Q: The target is a DUF35 domain-containing protein from Actinomycetaceae, possibly just one domain of it: MAPCAGEVVSVDEVAVFRPHPDKPEPSYVWTGFRIVDGVMTATVVGGYDATEYPDGYVNAVDVTVGETLELPHAGRATLLDVMPASAPGAHGTVTFCWEPSPELLSTPSA

The starting nanobody, numbered sequentially along the chain, is: EVQLVESGGGVVQPGGSLRLSCVASRIIVSRAAMAWYRQTPGNQRDWLATIFPRGYTSYADSVKGRFTVSRDNAKNTVYLQMNSLRPEDTALYYCRDIFYDYWGQGTLVTVSS

Backbone model:
């Protein structure tokens, strides 16, 4: 597997991933961690408020390990690993390569 | 200030049903990721279910098929419908705005024979 050109990020299920250090948006949640027939999949939900960027919200997009999801106005996420919860009450984890777009870092705060 | 107020808890027999409500103020639930958690004494809060701004729902494996999260945008209220209740569902139930980390005070559910 090629090295990550960006930052390797790990998040627990339903923890908020907020890629801009100074802004409350965009915000994403990874959820639905599962391995079905050997395929590791997670679901991404979130982004920008629809009134500011109508195409800036991703509504429950499924991603498998090895796939890259374009997050409008924010960057690219390539799913690297999915670890579903190992016990009741535990949290699953995903790991992805995050490549922020220049647009993310240059967009002024609202 | 943001407030989340849970209600609808009570005592119910095993196999029964309850619907919990979470009324929000100073946030718009249709633009929030609203979640339900529960807690038993001596344990951390366990995530149960989330409803996201555009209606996507996600559930912990332990409650899939028995619990349903929903909302009424006109009442700014999130619901947790709990069916086929079991004694192990006895807990204090909380709602949470995940993106901004606001919590309610909780409502107690007791499932006893």
């Amino acid at each position: 597997m090629a090295p990550c050109a960006g930052e390797v990020v790990s998040v627990d299920e339903v923890a908020v991933f907020r890629p801009h250090p100074d802004k409350p948006e965009p915000s994403y949640v990874w959820t639905g961690f599962r391995i079905v027939d050997g395929v590791m999949t997670a679901t991404v939900v979130g982004g920008y408020d629809a009134t500011e960027y109508p195409d800036g919200y991703v509504n429950a997009v499924d991603v498998t390990v090895g796939e890259t999801l374009e997050l409008p106005h924010a960057g690219r996420a390539t799913l690297l690993d999915v670890m579903p919860a190992s016990a009741p009450g535990a949290h699953g984890t995903v790991t992805f390569c995050w490549e922020p777009s220049p647009e993310l870092l240059s967009t002024p705060s609202a | 200030e943001v407030q989340l107020v849970e209600s609808g808890g009570g005592v119910v027999q095993p196999g029964g049903s309850l619907r919990l409500s979470c009324v929000a103020s100073r946030i718009i639930v249709s633009r929030a990721a609203m979640a339900w958690y529960r807690q038993t004494p001596g344990n951390q809060r366990d995530w149960l279910a989330t409803i996201f701004p555009r209606g996507y729902t996600s559930y912990a494996d332990s409650v899939k098929g028995r619990f349903t999260v929903s909302r009424d945008n006109a009442k700014n209220t999130v619901y947790l419908q709990m069916n086929s209740l079991r004694p192990e569902d006895t807990a204090l139930y909380y709602c949470r705005d995940i993106f901004y980390d606001y919590w309610g005070q909780g409502t107690l559910v007791t499932v006893s024979s």

A: All structures and outcomes here are computed predictions, not laboratory measurements.

Q: What does Pro53→Ile do in the nanobody's CDR2?

A: It is predicted to be very harmful. Pro53 rests against the target's Tyr57, whereas the isoleucine variant has no reliable placement. Proline's rigid ring may hold the loop in a shape that fits.

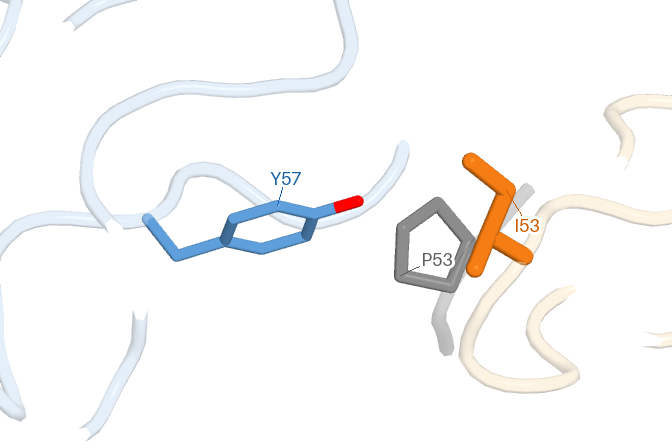
Pro53→Ile beside target Tyr57, with the old side chain gray, the new one orange and target residues blue. These views use one predicted model apiece and draw its polar contacts as dashes; a bond that most other predictions lack is treated as absent in the text.

Q: And Arg54→Tyr, next door?

A: That is a large predicted gain, and it becomes the working design. Both side chains lie against the target's Tyr57 and Asn59. The partners are unchanged, but a flat ring of this size may fit them better than flexible, charged arginine.

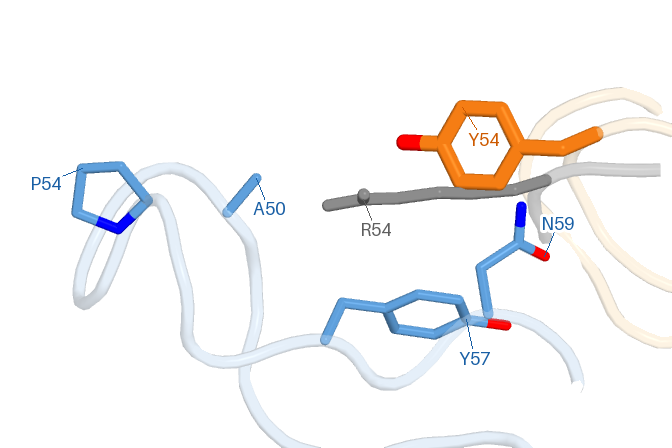
Arg54→Tyr with target Ala50, Tyr57 and Asn59.

Q: What about Tyr56→Phe/Ser58→Thr in CDR2, together with Tyr100→Arg in CDR3?

A: The combination scores above the working design and replaces it. Phe56 gives up tyrosine's hydrogen bond to target Thr43 but still covers Thr43, Val45 and Ala60. Thr58 keeps serine's hydrogen bond to target Thr31, and neither residue at 100 makes a lasting contact. The binder's Phe99 also reaches target Gly46, while its Phe52 leaves Thr31. No single swap can be credited.

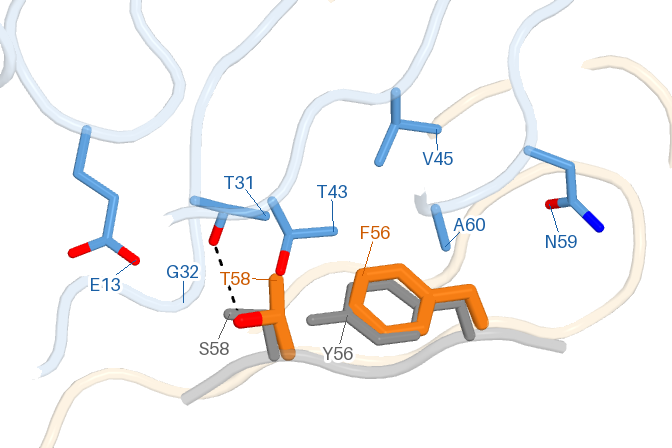
Tyr56→Phe/Ser58→Thr with target Thr31, Thr43, Val45 and Ala60.

Q: How does Phe56→Ile fare?

A: It is predicted to destabilize the complex greatly. No dependable binding arrangement emerges. Isoleucine is hydrophobic too, but probably cannot span the target's Thr43, Val45 and Ala60 as a ring does.

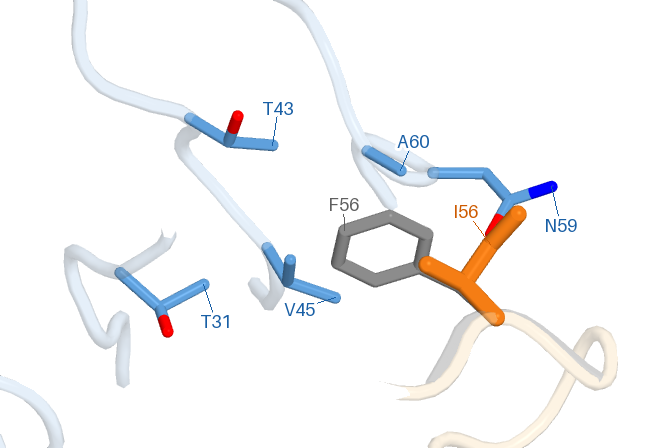
Phe56→Ile, overlaid on the earlier pose, with target Thr43, Val45 and Ala60.

Q: And Thr58→Leu?

A: It scores far below the working design. Leucine still touches target Thr31 but has no hydroxyl to hydrogen-bond with it, and the binder's framework Trp47 loses target Glu13. A new salt bridge from binder Arg100 to target Glu25 does not compensate. A small polar side chain seems to suit this spot.

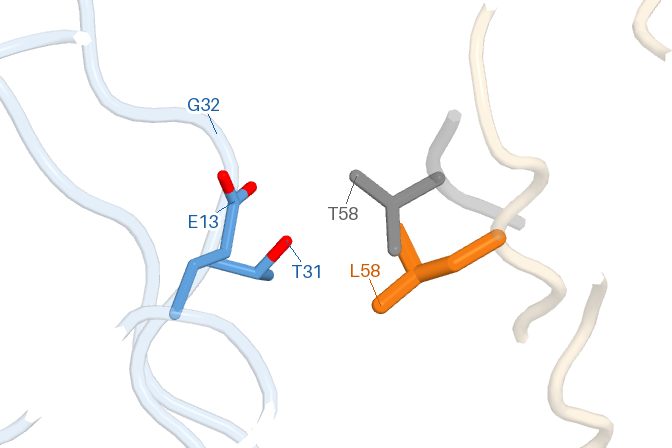
Thr58→Leu with target Glu13 and Thr31.

Q: What happens with Ile98→Val in CDR3?

A: It is predicted to be harmless, with no real gain, so Ile98 stays. Isoleucine only grazes the target's Val14, Val16 and Val29, and valine grazes the last two, so trimming it probably costs little. Elsewhere, binder Arg31 pairs with target Asp49 and binder Phe56 meets target Thr31.

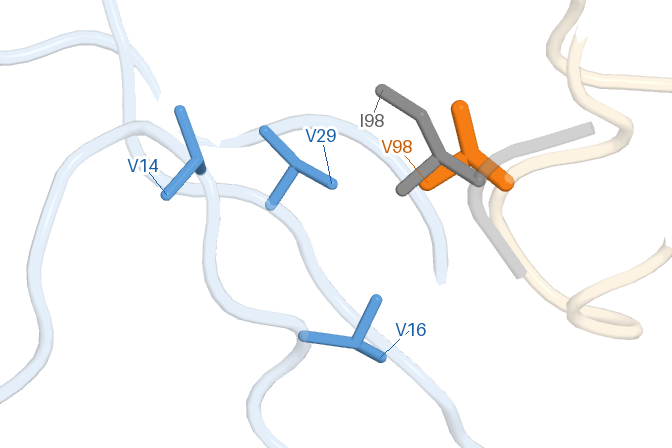
Ile98→Val with target Val14, Val16 and Val29.

Q: How about Tyr54→Trp?

A: The predicted loss is large. Tyrosine sits against the target's Tyr57 and Asn59, but the tryptophan variant cannot be placed with confidence. The double ring may be too bulky, and it lacks tyrosine's hydroxyl.

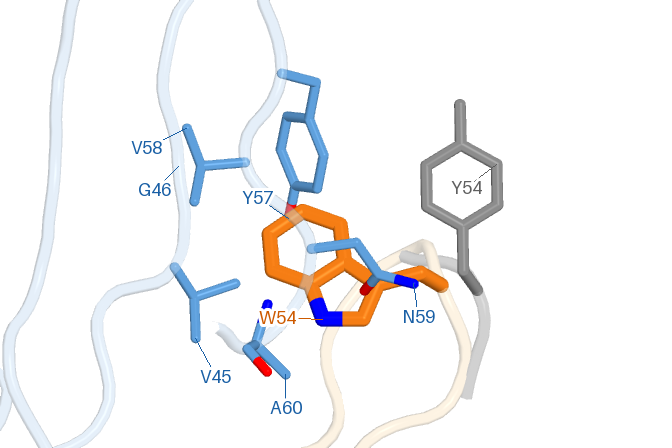
Tyr54→Trp, overlaid on the earlier pose, with target Tyr57 and Asn59.

Q: What does Phe52→Tyr/Tyr54→Phe/Thr58→Val do?

A: It is far inferior by the score, and its binding mode is uncertain. It adds a hydroxyl where Phe52 meets the target's nonpolar Val29 and Val45, removes one beside target Tyr57 and Asn59, and removes the one bonding to target Thr31. Any of these could be responsible.

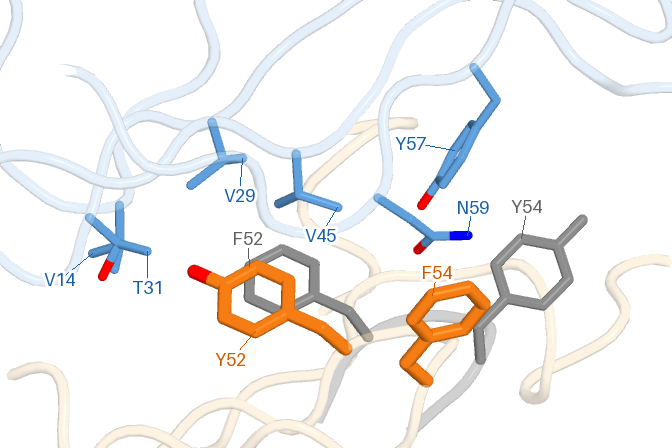
Phe52→Tyr/Tyr54→Phe with target Val29, Val45, Tyr57 and Asn59.

Q: And Tyr54→Gly/Thr58→Ser/Phe99→Trp?

A: This trial is a predicted loss. Glycine gives up the contacts with target Tyr57 and Asn59, while serine keeps the bond to Thr31. In CDR3, Trp99 retains the target's Ser27, Tyr28, Val29 and Gly46 but loses Val16 and a backbone hydrogen bond to Arg18. Binder Arg31 gains a salt bridge to target Asp49. The changes at 54 and 99 are both plausible causes.

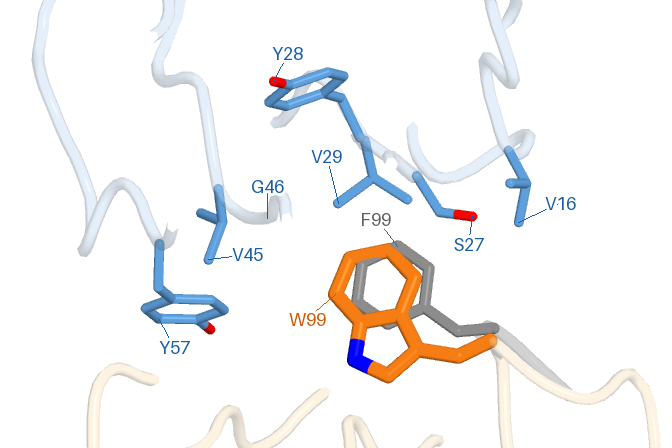
Phe99→Trp with target Val16, Ser27, Tyr28 and Val29.

Q: What about Phe52→Ile in CDR2?

A: It is predicted to be very harmful. Phenylalanine lies across Val29 and Val45 on the target's strands, and with isoleucine the complex has no convincing arrangement. Shape apparently matters as well as hydrophobicity.

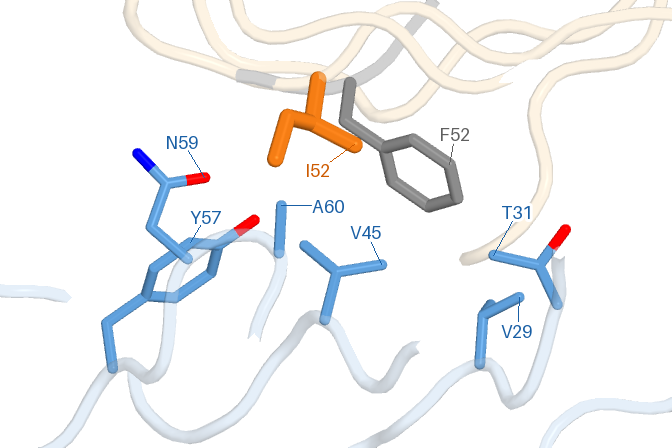
Phe52→Ile with target Val29 and Val45.

Q: How does Phe56→Leu compare?

A: It scores below the working design. Leucine only brushes the target's Thr31, Thr43, Val45 and Ala60, though binder Phe52 regains Thr31. It seems to fill the ring's space incompletely.

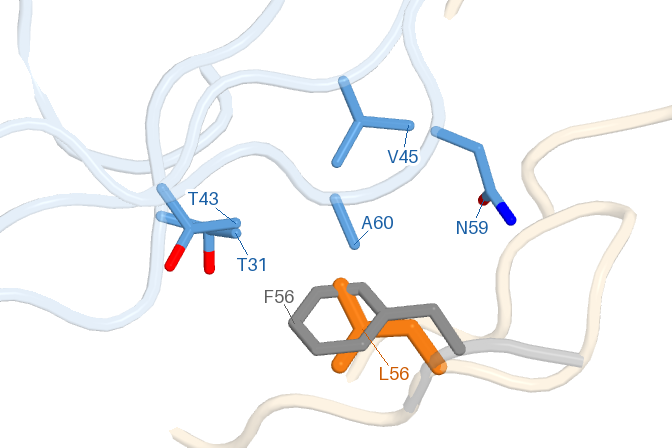
Phe56→Leu with target Thr31, Thr43, Val45 and Ala60.

Q: And Phe56→Asn?

A: That is a large predicted loss, with no trustworthy placement. A small polar amide is probably a poor cover for the largely nonpolar patch formed by target Thr43, Val45 and Ala60.

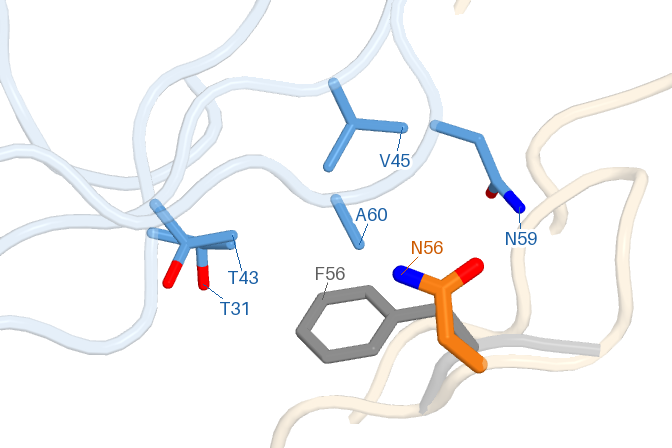
Phe56→Asn, overlaid on the earlier pose, with target Thr43, Val45 and Ala60.

Q: What does Phe99→Tyr do?

A: It is predicted to destabilize the complex considerably. Tyrosine keeps the target's Val16 and Ser27 and the backbone bond to Arg18, but loses Tyr28, Val29 and Gly46. Binder Tyr54 also leaves target Asn59, while binder Phe56 gains Thr31. The added hydroxyl may stop the ring from seating fully.

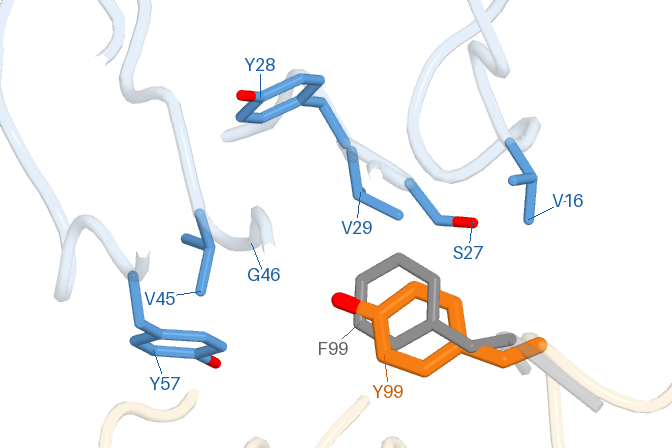
Phe99→Tyr with target Val16, Tyr28, Val29 and Gly46.

Q: How about Phe52→Trp/Thr58→Val/Phe99→Trp?

A: It scores far below the working design, and the docking is unreliable. Both rings bearing on target Val29 grow, and the hydroxyl that bonds to target Thr31 disappears. This trial cannot separate those effects.

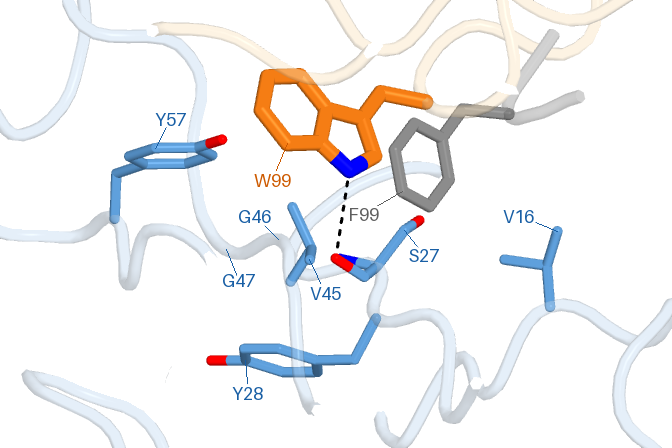
Phe99→Trp with target Val16, Ser27, Tyr28 and Gly46.

Q: And Phe52→Trp alone?

A: It is far inferior by the score, again without a credible pose, so this swap could by itself account for the preceding loss. With isoleucine also scoring poorly, the target's Val29 and Val45 appear to favor phenylalanine's particular size and shape.

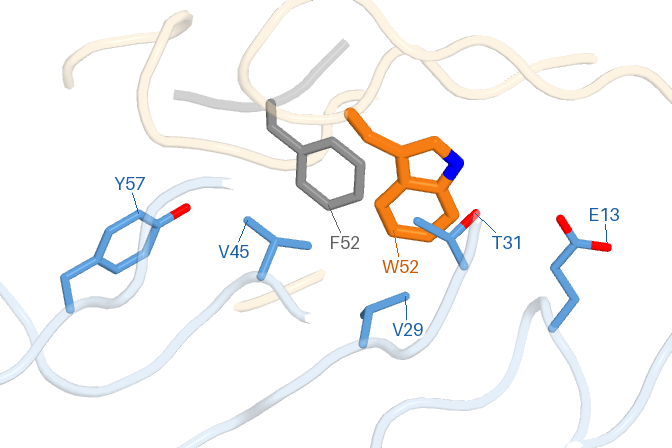
Phe52→Trp with target Val29 and Val45.

Q: What happens with Arg31→Asn in CDR1?

A: It is predicted to be helpful and becomes the working design. Arginine has no persistent contact, whereas asparagine hydrogen-bonds to the target's Asp49 and Thr51, including Thr51's backbone. Its short amide can both donate and accept hydrogen bonds, which likely suits this polar loop. Binder Phe56 also picks up target Thr31.

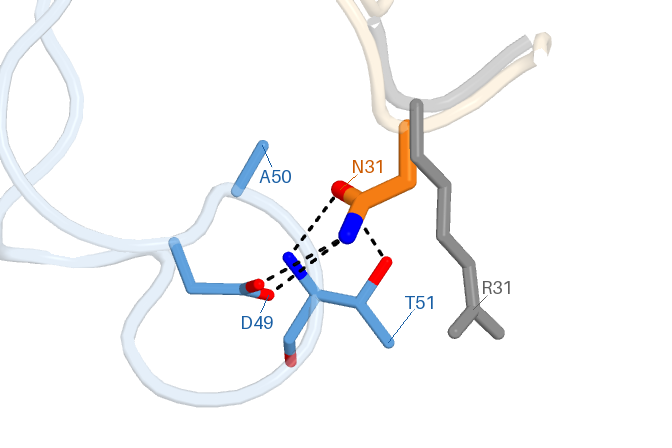
Arg31→Asn with target Asp49, Ala50 and Thr51.

Q: And Asn31→Tyr?

A: The predicted loss is large. The bonds to target Asp49 and Thr51 vanish, and tyrosine finds no lasting partner. The binder's Pro53 and Tyr54 also lose target Ala50, including Tyr54's hydrogen bond to its backbone, although binder Phe52 gains Thr31. The bulky ring may disturb the fit along this whole loop.

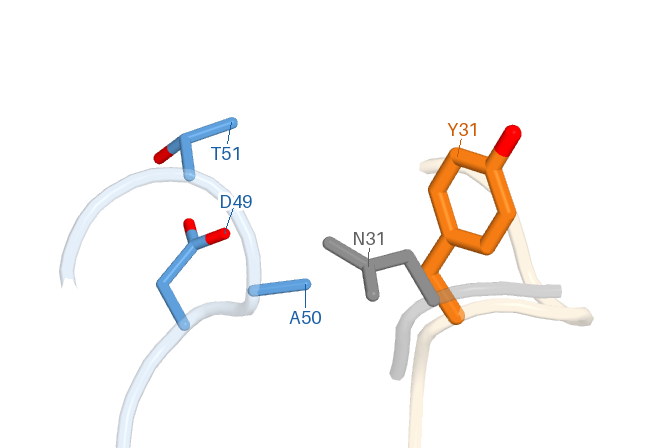
Asn31→Tyr with target Asp49, Ala50 and Thr51.

Q: What about Phe99→Met?

A: It is predicted to be very harmful, leaving the nanobody's position uncertain. Flexible methionine probably cannot reproduce the ring's broad contact with target Val16, Ser27, Tyr28, Val29 and Gly46.

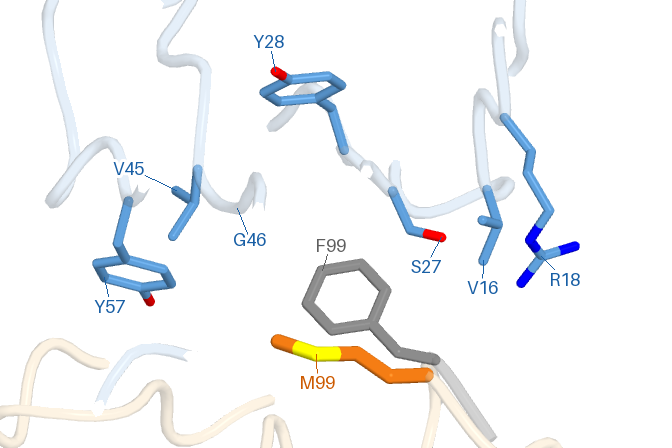
Phe99→Met, overlaid on the earlier pose, with target Val16, Ser27, Tyr28 and Gly46.

Q: Which design is best overall?

A: The one carrying Arg31→Asn/Arg54→Tyr/Tyr56→Phe/Ser58→Thr/Tyr100→Arg. It scores far above the start and has a confidently predicted interface: EVQLVESGGGVVQPGGSLRLSCVASRIIVSNAAMAWYRQTPGNQRDWLATIFPYGFTTYADSVKGRFTVSRDNAKNTVYLQMNSLRPEDTALYYCRDIFRDYWGQGTLVTVSS

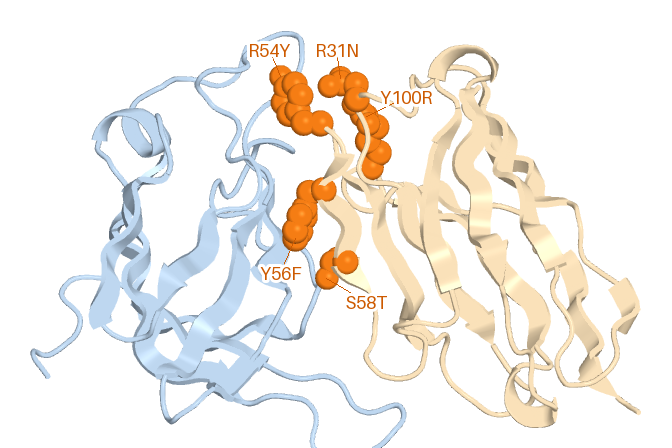
The final complex, with the target pale blue, the binder pale orange and side chains that differ from the start as orange spheres.

Q: What does this target want from a binder?

A: The predictions favor phenylalanines at binder positions 52, 56 and 99, covering the target's strands around Val29, Thr43 and Val45. They also favor Pro53 and Tyr54 against the target's Ala50 and Tyr57, with the tyrosine reaching Asn59. Small hydrogen-bonding side chains complete the fit: binder Asn31 for target Asp49 and Thr51, and binder Thr58 for target Thr31, a bond serine also makes.

Binder Trp47 lies on target Glu13 and Val14, and binder Arg100 ends up in a salt bridge with target Asp49, but neither is tested alone. Position 98 tolerates valine.

The predictions argue against replacing those phenylalanines with non-aromatic side chains, enlarging the rings at 52, 54 or 99, trading Pro53 for isoleucine, or putting tyrosine at 31 or leucine at 58.